The target was a DUF4440 domain-containing protein from Erythrobacteraceae.

Target sequence: MPRFALLLMAMMLGACSPGDCAQPEGIEPRPAGSLTSGDRAALRALDKAYAKAWLVPDAAAREQALMALFAEDAVVYPGHGTSPIDGKQRLRAFWFAEEGQPAAVEFIEHDTLAIEGSIALAAITGHSRIAFFSRGTRVAQEGHYIIHARPDDQGYWKIERMMWNARAPE

Starting minibinder: GLKEEVDEAKEQAEKLKAEANALPAQGKGTVKSERFLYILFFFYDQGKDYLKRPNPPMEEVRVILKRMRDLVEQIKELNS

The two are predicted to dock like this:
Amino acid sequence: MPRFALLLMAMMLGACSPGDCAQPEGIEPRPAGSLTSGDRAALRALDKAYAKAWLVPDAAAREQALMALFAEDAVVYPGHGTSPIDGKQRLRAFWFAEEGQPAAVEFIEHDTLAIEGSIALAAITGHSRIAFFSRGTRVAQEGHYIIHARPDDQGYWKIERMMWNARAPE
Amino acid sequence: GLKEEVDEAKEQAEKLKAEANALPAQGKGTVKSERFLYILFFFYDQGKDYLKRPNPPMEEVRVILKRMRDLVEQIKELNS
Repeated sequence: MPRFALLLMAMMLGACSPGDCAQPEGIEPRPAGSLTSGDRAALRALDKAYAKAWLVPDAAAREQALMALFAEDAVVYPGHGTSPIDGKQRLRAFWFAEEGQPAAVEFIEHDTLAIEGSIALAAITGHSRIAFFSRGTRVAQEGHYIIHARPDDQGYWKIERMMWNARAPE
Repeated sequence: GLKEEVDEAKEQAEKLKAEANALPAQGKGTVKSERFLYILFFFYDQGKDYLKRPNPPMEEVRVILKRMRDLVEQIKELNS
């Protein structure tokens, strides 16, 4: 093969000018710590498990299912500017304190919109719809949430931070 | 009339919300008081939604206002 034909093939393969191409990082092997498709499936499952846990009929099993999803140092930011609930033990008391009537959840849905981040810290965002009874009065809300998740020592994804807001009904 | 009744209920809801918002600044902010404050805001939002409807369900509004008052008193009791 003539040298000229090899040169043309090399030039065609390197057709990007430096100003017109992303840096080689866009083609590089996945960095250590990137989310795999398995991680994304597990994170989606975590998001759905949060909503599903509220629907467990037995109160003790419901508490166990929900609290199992949270890291020991998890922080929850309830809406309306209420103070953050710092730590799994305080969060358990926030939702399940014995003298407080736990809300009777009629339905809750989490519609996952995006999953981003790395195996060090991932973020889940979505839409939520919830209806529940508190003190005999039905309340229904919809809104958006963000969940930060991190693997525990066993490699299971846990909720480390969660925040949501609520939209007034239309 | 109904308009006066709606206006009075709006005023009561705003007073109860404002009173509830002031309570954590006066107390220790226990987990239980934060839960009660959070529940009160759900009732406030539902009451606002009812009161802006063309034909507000005033019996449900009165129940919501009672729930909000009960919660304010429970938060005060926790802070005493």

All structures and binding changes described here were predicted by computation, and none was observed in an experiment.

The first variant, R67Y, was predicted to diminish binding relative to the starting design. On the binder's helix 3, R67 had rested against target R135 and hydrogen-bonded to its backbone. The tyrosine variant could not be placed reliably, but a rigid ring was probably a poor substitute for a flexible hydrogen-bond donor.

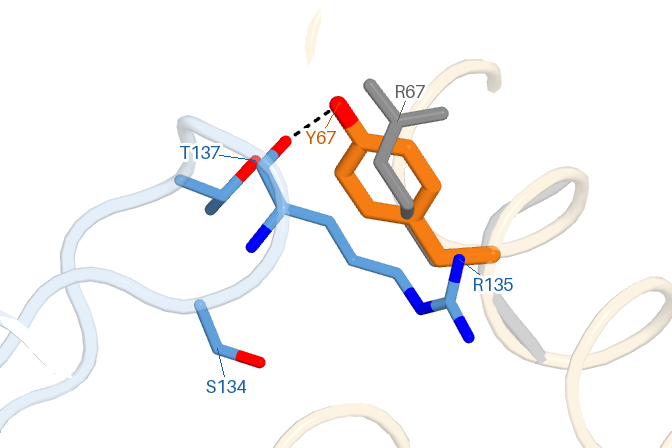
R67Y near target S134, R135 and T137, with the old side chain in gray, the new one in orange and target residues in blue. These views use one predicted model apiece and draw its polar contacts as dashes; the discussion ignores those that don't recur across predictions.

Predicted binding was also reduced by E34N, on helix 2. The glutamate had hydrogen-bonded to both the side chain and the backbone of target S83. No dependable structure emerged for asparagine, which is shorter and may have been unable to reach both partners.

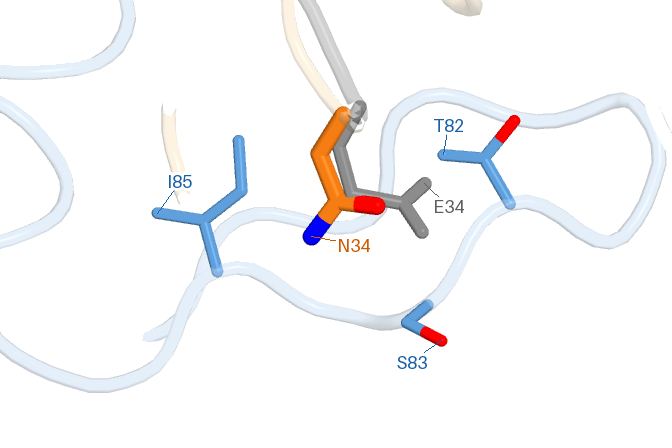
E34N beside target T82, S83 and I85.

With Y38I, predicted binding fell. The binder's tyrosine had nestled against target P78, F94 and W164, ring-shaped side chains that suit a broad aromatic partner. Isoleucine's placement was uncertain, though the result suggested that hydrophobicity without that size and shape was not enough.

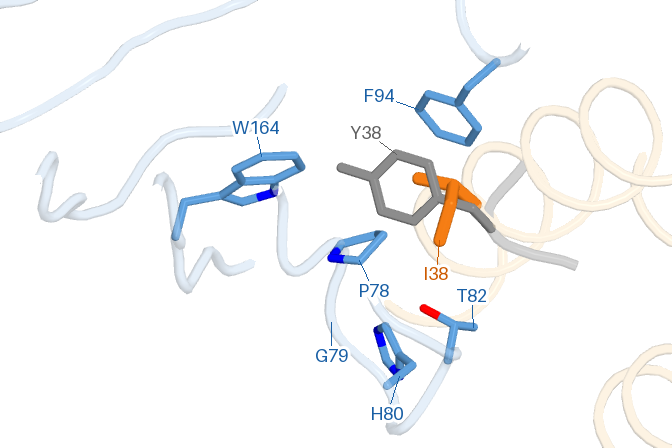
Y38I among target P78, H80, F94, W164 and their neighbours.

The replacement Q46I was predicted to diminish binding. Binder Q46 had only grazed the target strand at R138, V139 and A140, and the variant gave no trustworthy geometry, so the contacts did not explain the loss.

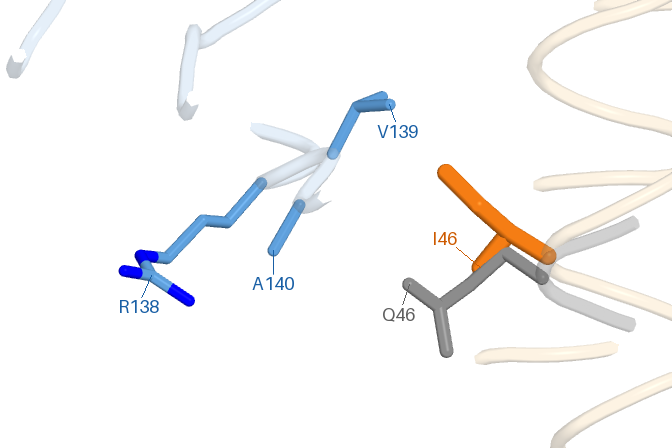
Q46I alongside target R138, V139 and A140.

E34R reduced predicted binding as well. Its bound arrangement was unresolved, but arginine reverses the charge and cannot accept hydrogen bonds as glutamate does. Together with E34N, this suggested that target S83 needed an acceptor with sufficient reach.

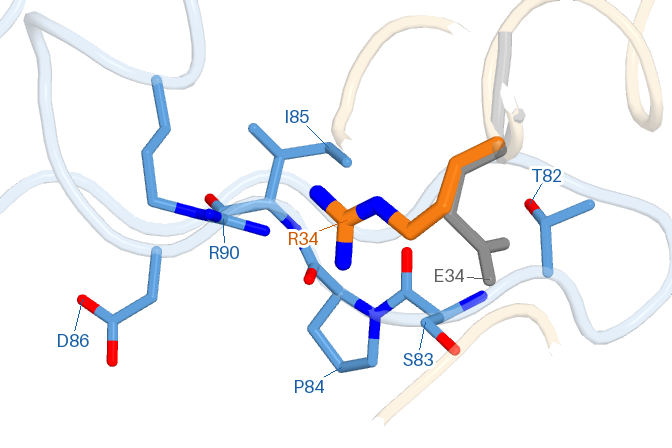
E34R laid onto the earlier design's pose, near target S83, I85, D86 and R90.

For F41L, predicted binding was reduced. The binder's phenylalanine had lain against H80 and T82 in a target loop. Leucine could not be positioned with confidence, and perhaps covered that loop less well in this version of the interface.

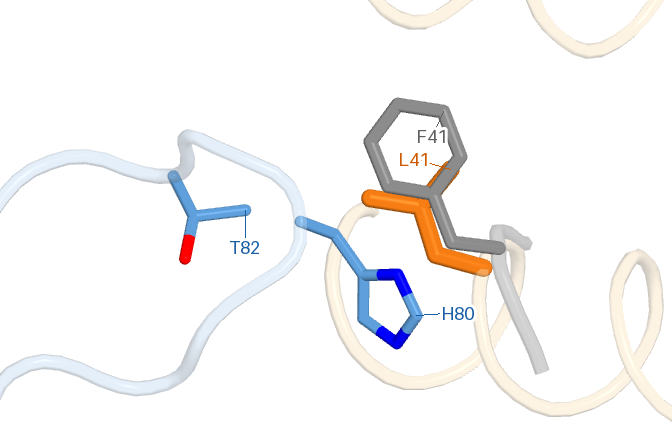
F41L next to target H80 and T82.

The pair V31E+E34N was predicted to diminish binding. Binder V31 had sat against R90, A93 and F94 on a target helix, while binder E34 held target S83. The new contacts were uncertain. A charge may have suited valine's largely nonpolar contact poorly, but E34N had already been unfavorable alone, so V31E could not be judged separately.

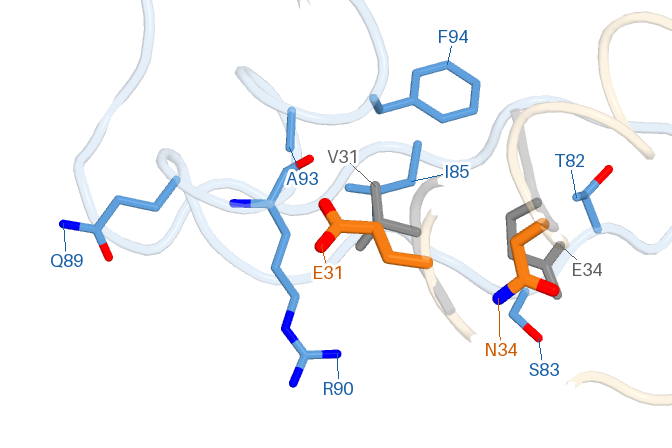
V31E+E34N with target S83, R90, A93 and F94.

Combining F41A+D45T lowered predicted binding, leaving the starting design as the running best. The pair removed both the ring that lay on target H80 and T82 and the carboxylate that hydrogen-bonded to H80. A looser hold on that loop was plausible, but there was no reliable structure to show it, and neither replacement was tested alone.

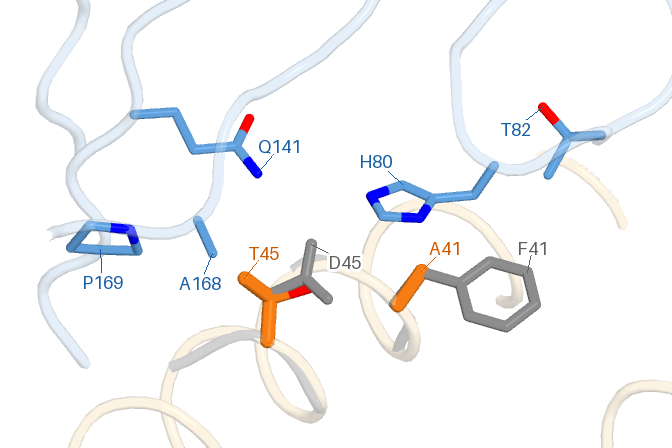
F41A+D45T laid onto the earlier design's pose, near target H80, T82, Q141 and P169.

D49A was predicted to boost binding and became the running best. On helix 2, the aspartate had pressed against target P169, whereas alanine only brushed A168 and P169. Lighter contact did not itself explain the gain. One possibility was that a carboxylate had been costly to hold against a nonpolar proline, where it would lose water without gaining a polar partner.

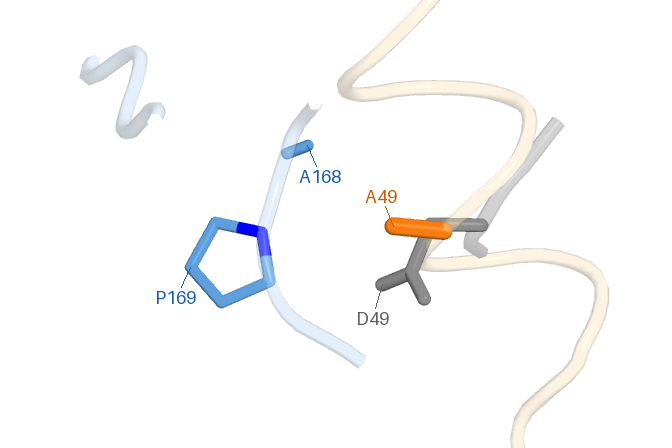
D49A opposite target A168 and P169.

On that background, F41I sharply reduced predicted binding. The aromatic contact with target H80 and T82 was given up, and no convincing placement was found for isoleucine. As with leucine, a branched aliphatic side chain may have fitted poorly where a flat ring had been.

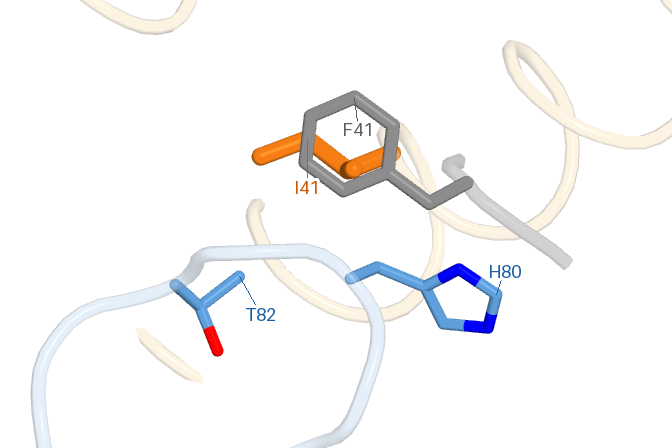
F41I beside target H80 and T82.

A large drop in predicted binding followed F42M+D45Y. In the running best, binder F42 had contacted target F132, V139 and Q141, and binder D45 had hydrogen-bonded to target H80 and Q141. Tyrosine might have crowded that polar site, but with two replacements and an uncertain structure, the cause stayed open.

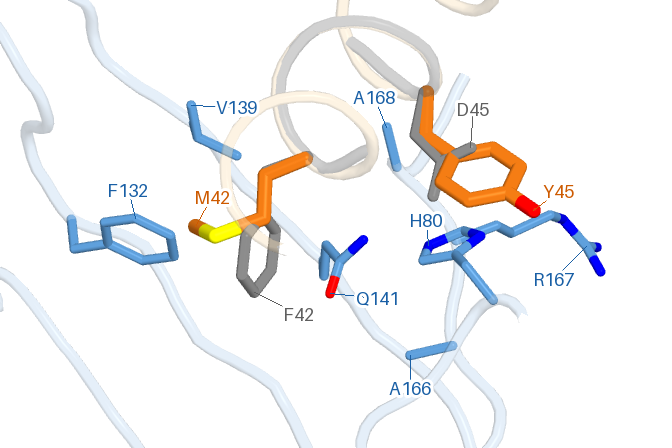
F42M+D45Y laid onto the earlier design's pose, with target H80, F132, V139 and Q141.

F42S greatly improved predicted binding and was carried forward with D49A. Serine traded phenylalanine's packing against target F132, V139 and Q141 for hydrogen bonds to H80 and Q141. Binder Y38 also gained contact with target H80 and a hydrogen bond to Q141. Meanwhile, binder D45 lost its bonds to those two residues, and binder R67 stopped packing against target R135. The small hydroxyl side chain probably satisfied the polar pair while leaving Y38 room to settle in.

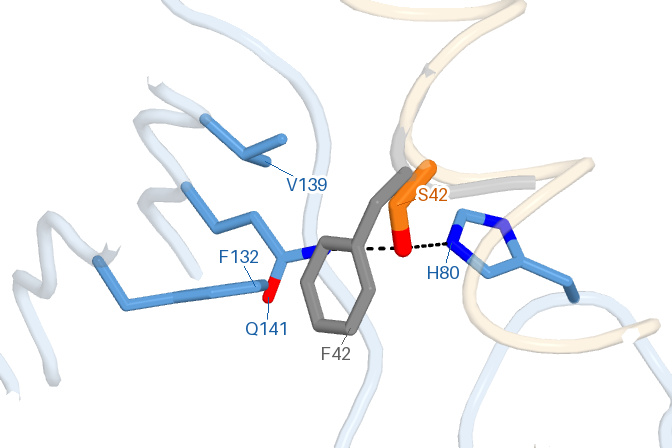
F42S among target H80, F132, V139 and Q141.

Predicted binding was essentially unchanged by F43W, which was not kept. Tryptophan preserved phenylalanine's contacts with target S134, T137 and V139 and added R135. Binder Q46 and A49 picked up contact with target A168, but binder L71 lost its contact with R135. The larger ring seemed to redistribute packing without a net benefit.

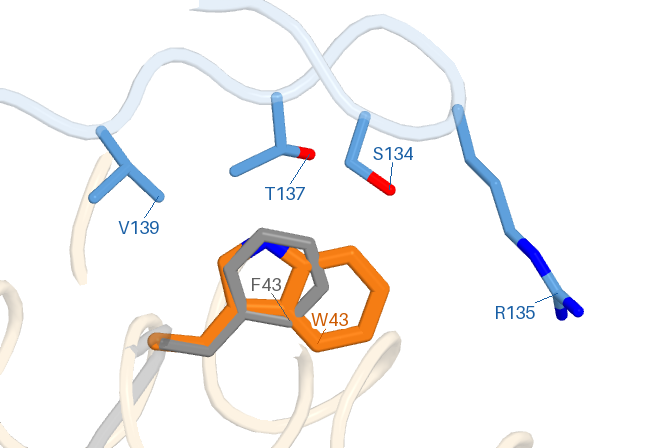
F43W against target S134, R135, T137 and V139.

V63M made no appreciable difference to predicted binding, so the running best stood. At this helix 3 position, valine and methionine both merely skimmed target T137, consistent with a site on the rim of the interface.

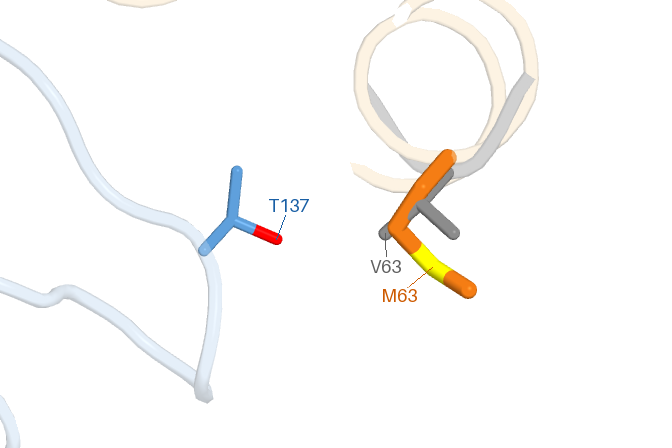
V63M near target T137.

The variant I39T+F41S left predicted binding about level and was set aside. Binder residue 39 stayed in marginal contact with target S134, while binder S41 kept the contact with target H80 but lost T82. Elsewhere, binder E34 gained packing with target T82, and binder R67 with target R135. This tolerance contrasted with the earlier losses at position 41. With S42 now bonded to target H80, the ring may have mattered less, although serine's own properties or the accompanying I39T could also have been responsible.

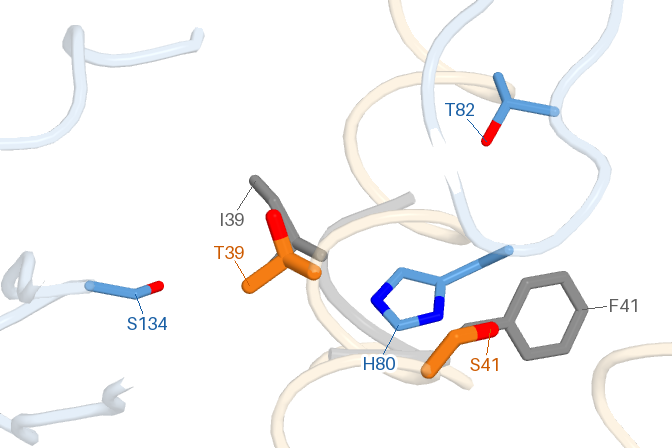
I39T+F41S with target H80, T82 and S134.

With F36K, predicted binding improved, and the replacement joined the running best. On helix 2, phenylalanine had hardly reached target R135, whereas lysine formed a salt bridge with target E98. Binder E34 also gained contact with target F94, and binder I39 with target F132 and S134. These gains apparently outweighed having lysine's positive charge close to that of target R135.

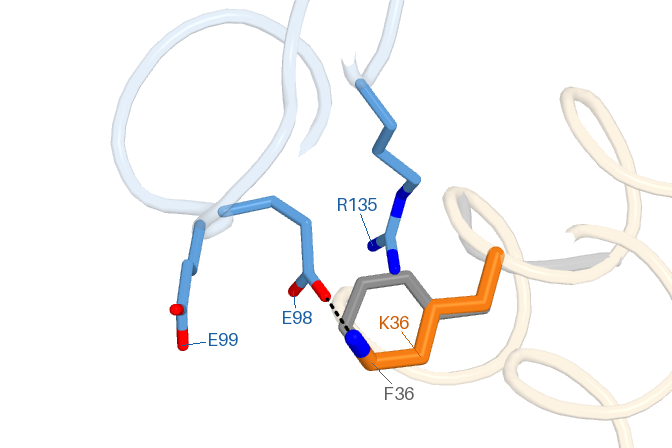
F36K near target E98, E99 and R135.

Y50D+Q74D was predicted to leave binding much as it was, and was not adopted. Binder position 50 lost its faint contact with target R138, and position 74 exchanged a hydrogen bond to target R135 for a salt bridge. Binder D45 and K48 gained contact with target P169, but the salt bridge between binder K52 and target E170 disappeared. The gains and losses may have cancelled.

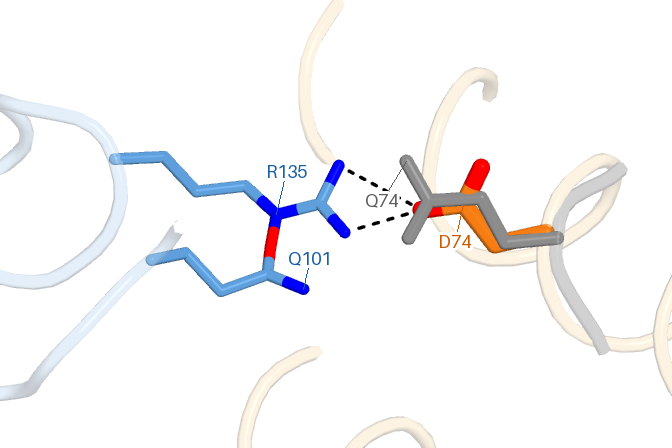
Q74D with target Q101 and R135.

G29D+R67N was predicted to boost binding and became the running best. In a binder loop, G29 had made no lasting contact, while aspartate formed a salt bridge with target R90. Binder N67 retained arginine's packing and backbone hydrogen bond at target R135 and added a bond to T137, suggesting that a compact amide fitted where tyrosine had not.

Elsewhere, binder K17 gained a hydrogen bond to target S83, and binder R35 a salt bridge with target E98. Binder E34 shifted its packing from target I85 and F94 to T82, and binder I39 lost contact with target S134. Both replacements made plausible contributions, but neither was isolated.

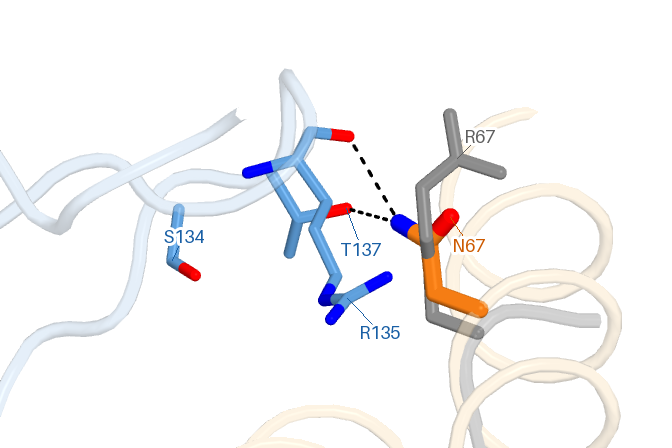
R67N beside target S134, R135 and T137.

The best design overall carried G29D+F36K+F42S+D49A+R67N, with a confidently modelled interface and predicted binding far better than that of the start.

Final sequence: GLKEEVDEAKEQAEKLKAEANALPAQGKDTVKSERKLYILFSFYDQGKAYLKRPNPPMEEVRVILKNMRDLVEQIKELNS

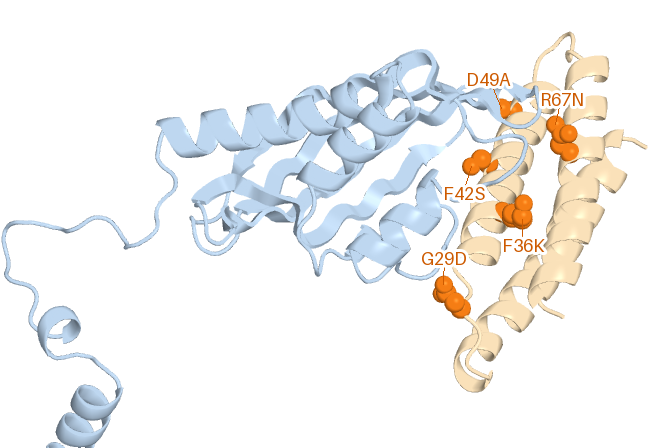
The whole final complex, with the target in pale blue, the binder in pale orange and side chains that differ from the start as orange spheres.

For this target, the predictions favored a binder whose helix 2 combined aromatic packing with well-placed polar groups. Position 38 suited a tyrosine against target P78, F94 and W164, and position 34 a glutamate that could reach target S83. The largest gain came from serine at binder position 42, bonded to target H80 and Q141. Around these, binder V31 covered target A93 and F94, while either phenylalanine or tryptophan at position 43 served the target patch of S134, T137 and V139.

Toward the edges, the predictions favored alanine at binder position 49, opposite target P169, and lysine at 36, although in the final model the salt bridge to target E98 came from binder R35. Aspartate at 29, facing target R90, and asparagine at 67, facing target R135 and T137, were supported as a pair.

The predictions argued against asparagine or arginine at binder position 34, isoleucine at 38 or 46, phenylalanine at 42, aspartate at 49 and tyrosine at 67. Leucine and isoleucine were unfavorable at 41, though serine was tolerated there in a later double variant. Binder D45 was replaced only in pairs, both with reduced predicted binding, so keeping it was the cautious choice.